Biochemist: The target is a helix-turn-helix domain-containing protein: MDERKYLTAEEVSERYRGEISVGTLRNWRSMRVGPTFIKIGKAVLYPIDDLEAWDQKNMVTCRASKRLNTDGT

The starting minibinder is: MSLKEKVIKELKRIKRRMRKSGDYLFYYLAKGIIKAKKDNPEVFKIYKEFIRENKLLEALRFNRDEYRDEGKEEVASVIEEAVELLEEN

A model of the two together, with the target as the first chain:
């Protein structure tokens, strides 16, 4: 059986080095934005697989800083 | 700047903060709704339209319930009062 690992809101905050506070996570849950979560009774848990997907959605790809020629296309 | 313009500007600021950080933002929004209902029907209409446009009534309910689950009954009760005012005609 596949067991999914879950994080608490505090652990999610730690995942992002405190840059996303637990208060921000609560705001996001209230507005249904941000990472997917499960609410079971009083417990709020974030599946790690969904956090990884959320990381990918938020990735900003940077172009090379310089281009030495113009691509005539 | 008119009173209406000042209130709208403040609500846009609150909306931006909701996406970033700040514990108790929904609690402070709820306090603003209650004060507006008490003090100025025109301001209350602005709050009500803001809540409707941004679909925040369900957000307020969820936020209330989370604080209640955490045992923060005083906070939850304030948010509940704001929700009840928003549900009135």
């Amino acid at each position: 059986m596949d067991e999914r690992k879950y994080l608490t809101a505090e652990e999610v905050s730690e995942r992002y080095r405190g840059e996303i506070s637990v208060g921000t996570l609560r705001n996001w849950r209230s507005m249904r934005v941000g990472p997917t979560f499960i609410k079971i009774g009083k417990a709020v848990l974030y599946p790690i697989d969904d956090l990884e997907a959320w990381d990918q959605k938020n990735m900003v790809t940077c172009r090379a800083s310089k281009r030495l020629n113009t691509d005539g296309t | 700047m008119s009173l209406k313009e000042k209130v709208i500007k403040e609500l846009k600021r609150i909306k931006r903060r909701m996406r970033k950080s700040g514990d108790y933002l929904f609690y402070y929004l709820a306090k603003g709704i209650i004060k507006a209902k008490k003090d100025n029907p025109e301001v209350f209409k602005i709050y009500k339209e803001f809540i409707r446009e941004n679909k925040l009534l369900e957000a307020l309910r969820f936020n209330r319930d989370e604080y209640r689950d955490e045992g923060k009954e005083e906070v939850a009760s304030v948010i509940e009062e704001a929700v009840e005012l928003l549900e009135e005609n």

Where do they meet?

Structural biologist: Mainly along a target helix bearing Arg26, Asn27, Trp28, Arg29, Ser30 and Met31, with Phe37 and Lys39 nearby. The binder offers the end of helix 1, Phe26 on helix 2, and aromatic and acidic side chains on helix 4. Every structure and effect on binding here is a computed prediction, not a measurement.

Biochemist: Does the first trial, R19L with Y67W in the binder, enhance binding?

Structural biologist: Yes, predicted binding improves, making this the current lead. Leu19 on helix 1 keeps the backbone hydrogen bond to target Trp28 and adds nonpolar contact with target Met31 and Val33. Trp67 lies against target Arg26, as the tyrosine does. Either substitution could be responsible.

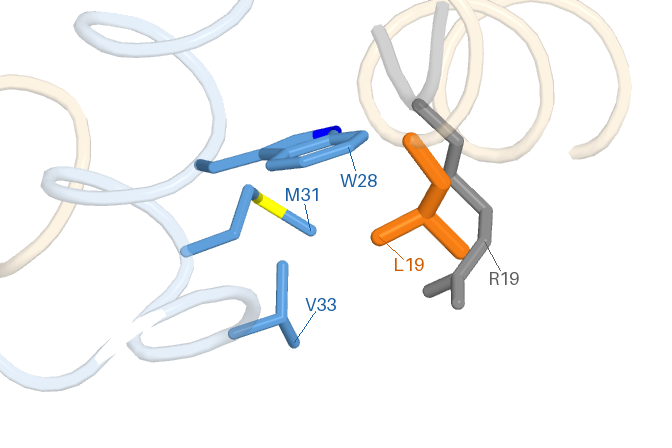
R19L is shown with target Trp28, Met31 and Val33, with the old side chain gray, the new orange and target residues blue. Here and below, any dashes link polar atoms that lie close in one sampled model; the text counts only contacts that most of the models share.

Biochemist: Is L25Y with A59Y bad news for binding?

Structural biologist: Yes, very bad news: no reliable complex is predicted. In the lead, Leu25 only grazes target Asn27, while Ala59 sits against target Ser30, where a tyrosine may not fit.

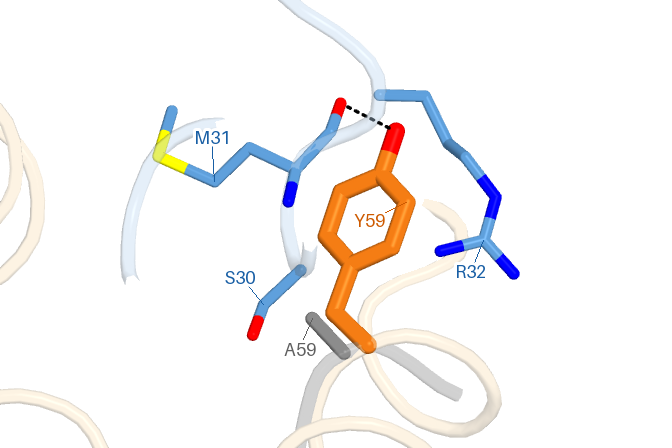
A59Y is shown with target Ser30, Met31 and Arg32.

Biochemist: Is the W67Y and E70W variant predicted to bind more strongly?

Structural biologist: No, it is predicted to bind more weakly. Both new rings touch target Arg26, but Glu70's salt bridge to it disappears. Aromatic contact may be a poor exchange for that charge pairing.

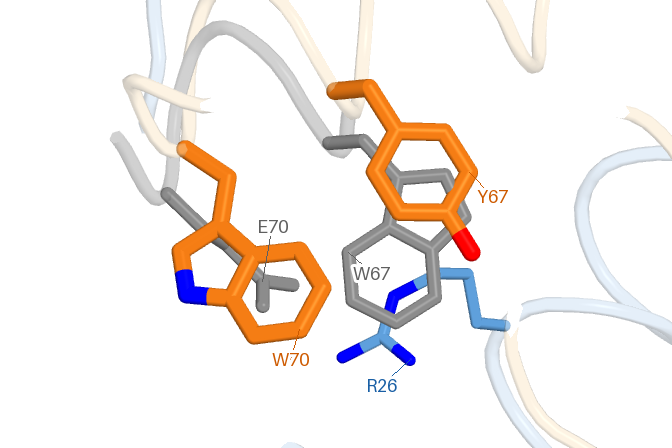
E70W and W67Y are shown with target Arg26.

Biochemist: Characterise the effect of F62Q with W67Y.

Structural biologist: Unfavourable: modelled binding suffers. Binder Phe62 spans target Arg29, Ser30, Phe37 and Lys39. Glutamine hydrogen-bonds to target Arg32 but keeps only Ser30 of those four, suggesting that this patch prefers a ring. Binder Tyr67 still meets target Arg26.

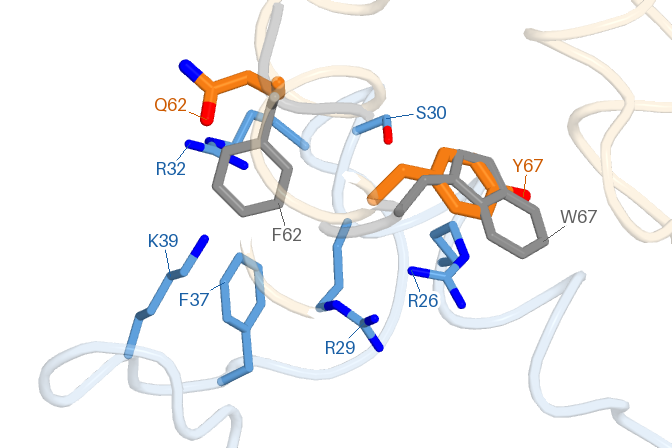
F62Q and W67Y are shown with target Arg26, Ser30, Arg32 and Phe37.

Biochemist: Does A59I with E66Q improve complementarity?

Structural biologist: No, computed binding worsens. Ile59 reaches target Met31, but Gln66 trades salt bridges with target Arg29 and Lys39 for hydrogen bonds along the target helix. So basic a surface probably favors the acid.

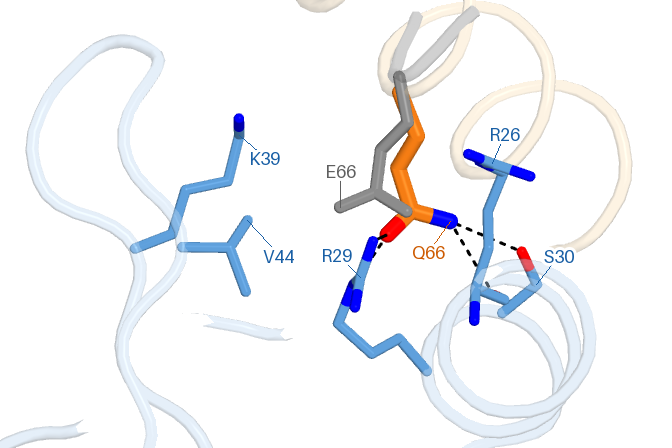
E66Q is shown with target Arg26, Arg29, Ser30 and Lys39.

Biochemist: How would binding shift with D23S and D69Y?

Structural biologist: It is expected to weaken. In the binder's loop, Ser23 loses the aspartate's hydrogen bond to the target Gly23 backbone. On helix 4, Tyr69 still touches target Lys42 but cannot replace the salt bridge to target Lys39.

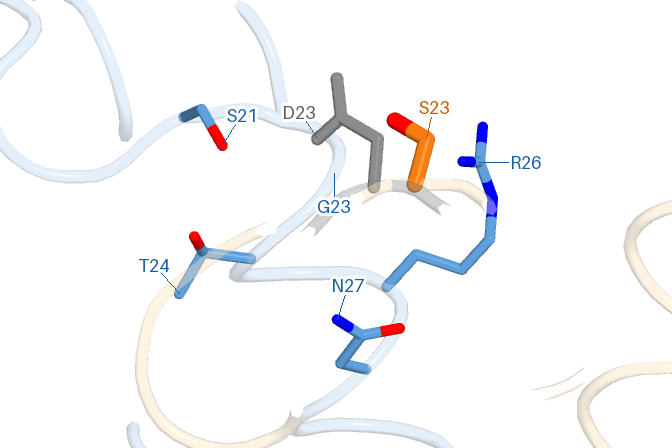
D23S is shown with target Gly23, Arg26 and Asn27.

Biochemist: Does M18L with A59T enhance binding?

Structural biologist: No, it reduces predicted binding. Binder residue 18 skims the target either way. Thr59 gains a hydrogen bond to the target Ser30 backbone and contact with target Met31, which binder Lys15 leaves. These contacts don't readily explain the decline.

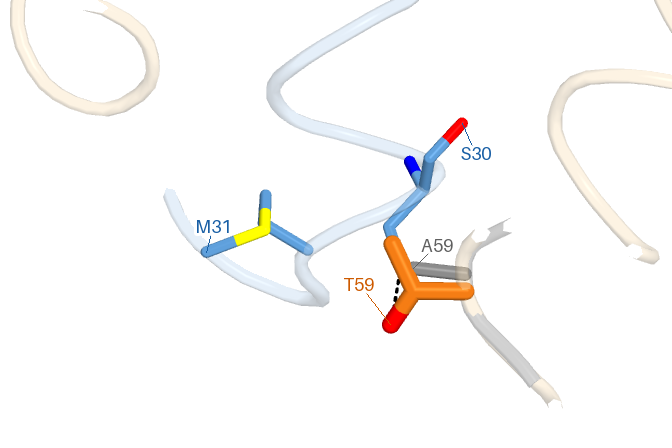
A59T is shown with target Ser30 and Met31.

Biochemist: Is K15L with F62Y bad news?

Structural biologist: No, the prediction is good news, and both join the current lead. Tyr62 retains the phenylalanine's partners, while Leu15 gives up contact with target Met31. Binder Ala59 now reaches that methionine, and Glu66 switches a salt bridge from target Lys39 to Arg26. The added hydroxyl may suit its partly polar surroundings, but neither substitution is tested alone.

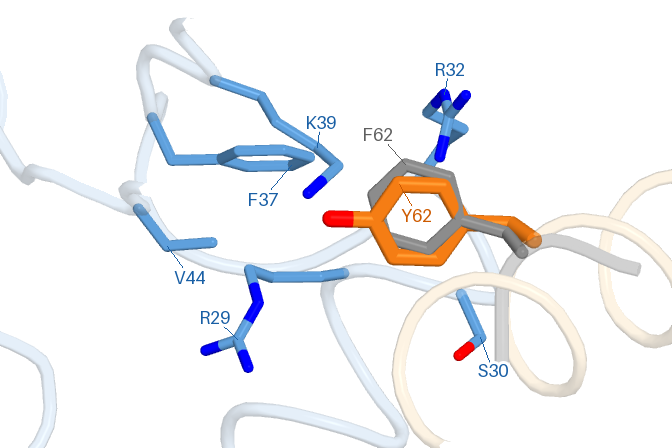
F62Y is shown with target Arg29, Ser30, Phe37 and Lys39.

Biochemist: Is F26D with D69K predicted to bind more strongly?

Structural biologist: No, far more weakly, with no credible modelled pose. Binder Phe26 covers target Asn27, Ser30 and Met31, where aspartate would probably bury a charge. Lys69 would put a like charge beside target Lys39, in place of a salt bridge.

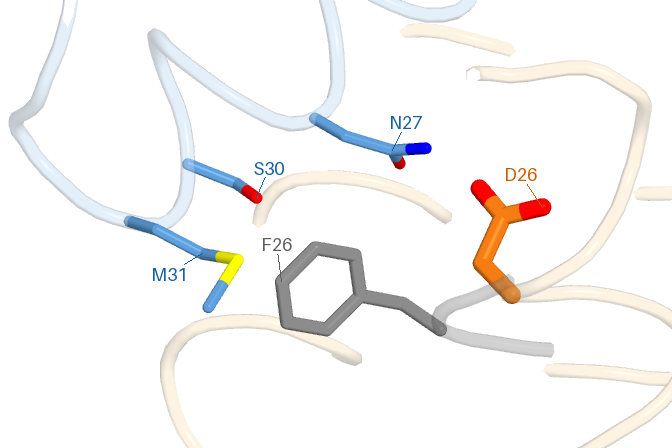
F26D is shown with target Asn27, Ser30 and Met31.

Biochemist: Characterise A59M with N63Y.

Structural biologist: Strongly unfavourable: predicted binding suffers and the binder's placement becomes uncertain. Its Ala59 and Asn63 both meet target Ser30, the latter through a hydrogen bond. Larger side chains plausibly crowd this close approach.

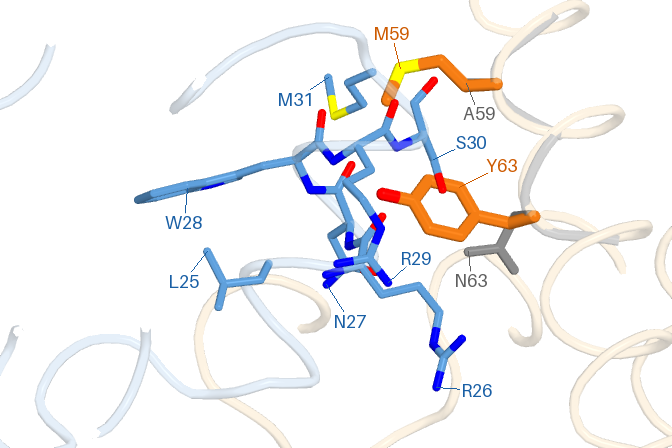
N63Y and A59M are laid onto the earlier design's pose beside target Asn27, Ser30 and Met31.

Biochemist: Does Y62W with E70Q improve complementarity?

Structural biologist: No, modelled binding worsens. Trp62 exchanges contact with target Arg29 for Arg32, and Gln70 offers target Arg26 a neutral hydrogen bond instead of a salt bridge. Either the bigger ring or the missing charge could matter.

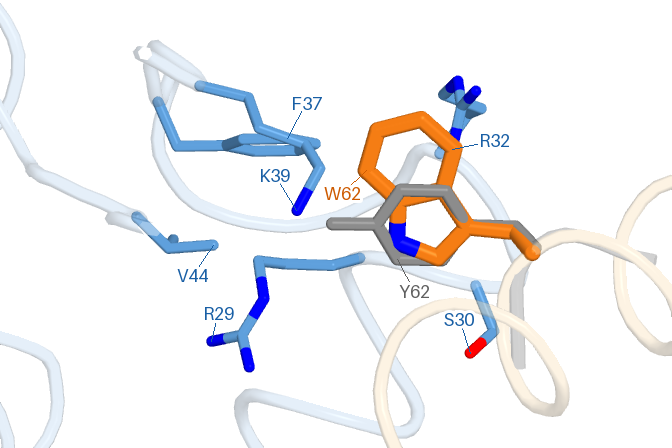
Y62W is shown with target Arg29, Arg32, Phe37 and Lys39.

Biochemist: How would binding shift with I8R and D23T?

Structural biologist: It is predicted to strengthen, so both enter the current lead. Binder residue 8 has no persistent target contact before or after. Thr23 drops the aspartate's links to target Gly23 and Arg26 for a backbone hydrogen bond to target Asn27. Binder Gly22 moves its backbone bond from that asparagine to target Thr24, and binder Leu19 now touches the asparagine. The loop may be seated better, though an indirect effect of Arg8 remains possible.

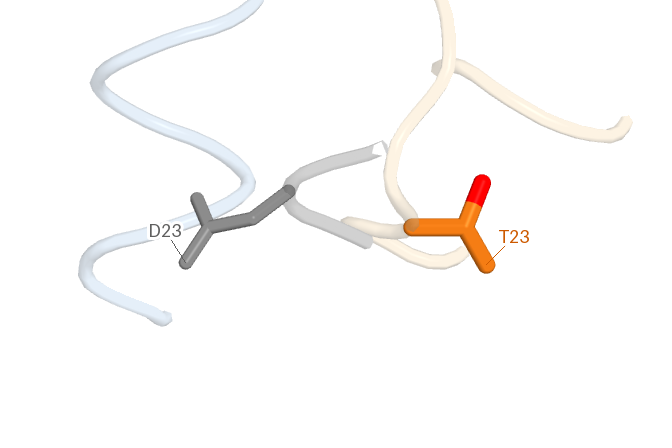
D23T is shown with the old binder laid onto the new pose.

Biochemist: Does Y62F with W67Y enhance binding?

Structural biologist: No, restoring both starting rings reduces computed binding. They keep their partners, but binder Glu66 switches from target Arg26 back to Lys39, and binder Lys72 approaches that arginine. Less favourable electrostatics may be the cost.

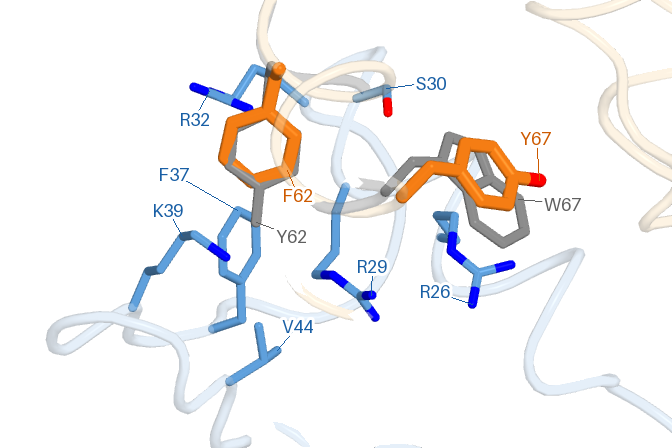
Y62F and W67Y are shown with target Arg26, Arg29, Phe37 and Lys39.

Biochemist: Is L19V with G22I bad news?

Structural biologist: Yes, predicted binding falls sharply. The shorter Val19 makes a backbone hydrogen bond to target Trp28 but loses the leucine's packing against target Asn27, Trp28 and Met31. Ile22 bonds through the backbone to target Asn27 instead of Thr24, and binder Thr23 loses its own bond. Replacing flexible glycine may also strain the loop.

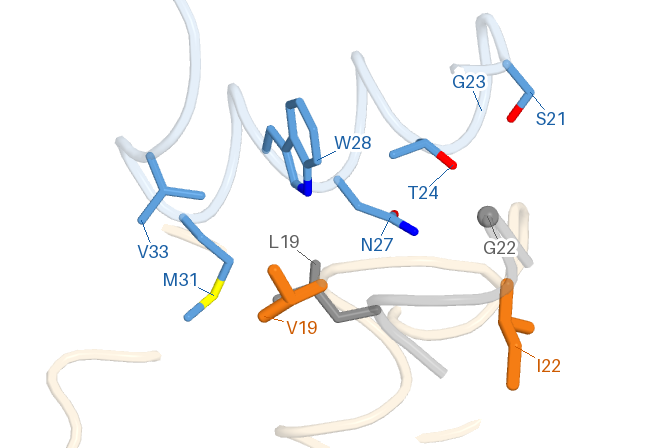
L19V and G22I are shown with target Thr24, Asn27, Trp28 and Met31.

Biochemist: Is E66K with W67D predicted to bind more strongly?

Structural biologist: No, far more weakly, and no dependable arrangement is predicted. The lead's Glu66 pairs with target Arg26 and Arg29, which would probably repel lysine. Asp67 offers an acid but removes the broad ring resting on target Arg26.

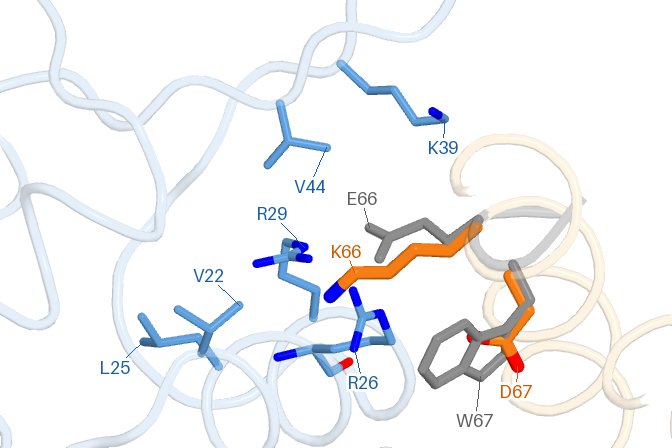
E66K and W67D are laid onto the earlier design's pose beside target Arg26, Arg29 and Lys39.

Biochemist: Characterise S21E with T23L.

Structural biologist: Unfavourable: modelled binding suffers. Binder Glu21 gains a backbone hydrogen bond to target Asn27, while Leu23 loses one and rests on target Gly23. Binder Leu19 and Leu25 both lose contact with the asparagine, suggesting a poorer fit around the loop.

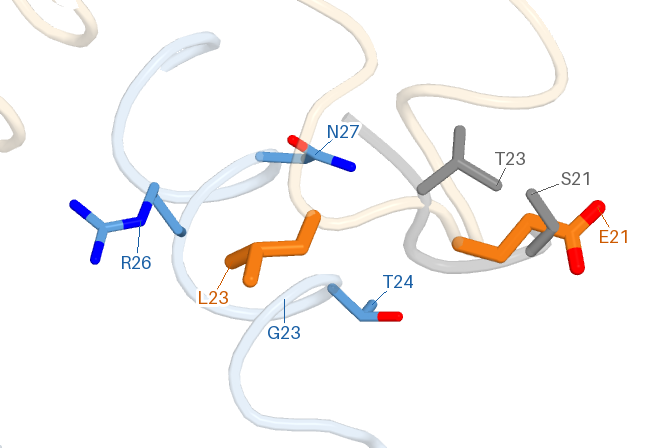
T23L and S21E are shown with target Gly23, Thr24 and Asn27.

Biochemist: Does E66Y with E70Q improve complementarity?

Structural biologist: No, predicted binding worsens greatly, leaving no trustworthy pose. The pair removes the acids that bridge to target Arg26 and Arg29, probably leaving those charges poorly compensated.

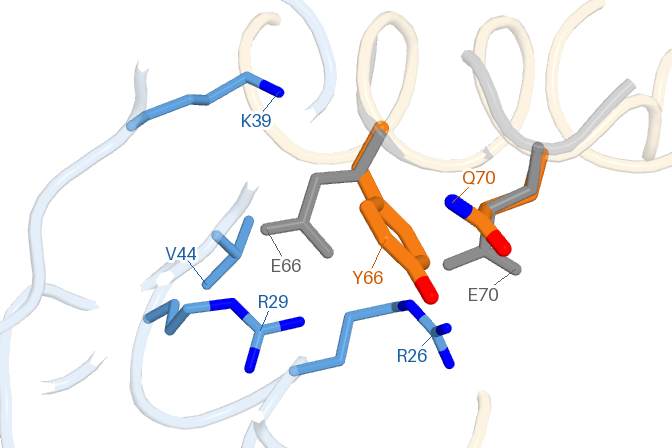
E66Y and E70Q are laid onto the earlier design's pose beside target Arg26 and Arg29.

Biochemist: How would binding shift with S21G and V43I?

Structural biologist: It is expected to stay about the same, so the lead is retained. Binder residue 43, on helix 3, makes no lasting target contact. Gly21 and Met18 gain backbone hydrogen bonds to target Asn27 while binder Gly22 and Thr23 lose theirs, perhaps an even exchange.

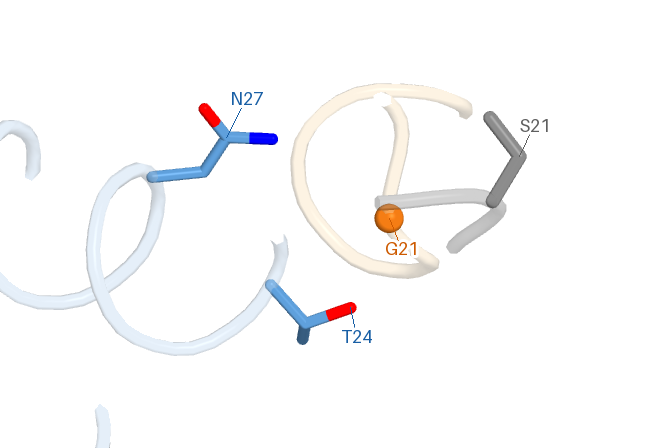
S21G is shown with target Thr24 and Asn27.

Biochemist: Does F26P with W67Y enhance binding?

Structural biologist: No, it greatly reduces predicted binding, and no convincing complex emerges. Proline removes the ring covering target Asn27, Ser30 and Met31 and may distort binder helix 2. Tyr67 meets target Arg26 in other variants, so proline is the likelier cause.

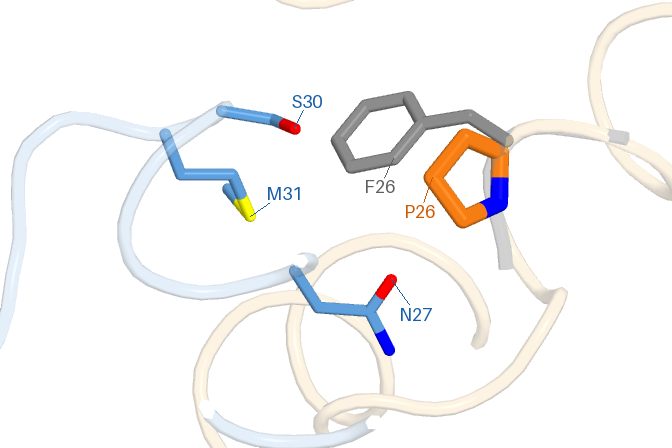
F26P is laid onto the earlier design's pose beside target Asn27, Ser30 and Met31.

Biochemist: Which design is best overall?

Structural biologist: The one carrying I8R, K15L, R19L, D23T, F62Y and Y67W. It has a confidently modelled interface and is predicted to bind far better than the start: MSLKEKVRKELKRILRRMLKSGTYLFYYLAKGIIKAKKDNPEVFKIYKEFIRENKLLEALRYNRDEWRDEGKEEVASVIEEAVELLEEN

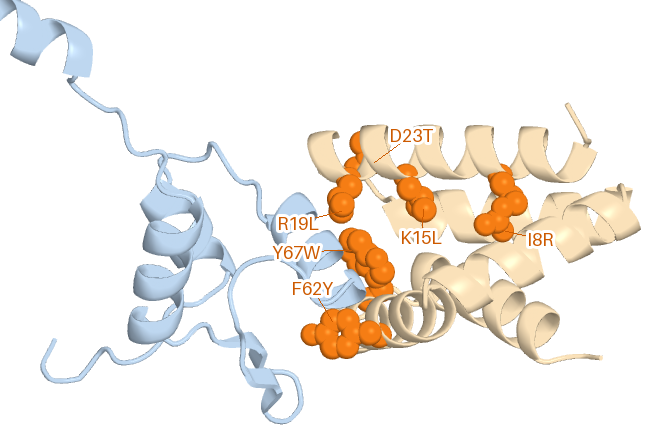
The final complex shows the target in pale blue and the binder in pale orange, with substituted side chains as orange spheres.

Biochemist: What does this target want from a binder?

Structural biologist: Because substitutions come in pairs, individual preferences are inferred. The predictions favor acids at binder positions 66, 69 and 70, facing target Arg26, Arg29 and Lys39. Beside them, they favor Tyr62 across the patch around target Phe37, and Trp67 against target Arg26.

Around target Met31, they favor the binder's nonpolar Leu19 and Phe26, with small Ala59 and hydrogen-bonding Asn63 at target Ser30. In the binder's loop, they favor Gly22 and Thr23, making backbone bonds to target Thr24 and Asn27.

They argue against neutralising or reversing the helix 4 acids, adding bulk at binder positions 22, 59 or 63, shortening Leu19, or removing the rings at 26, 62 and 67.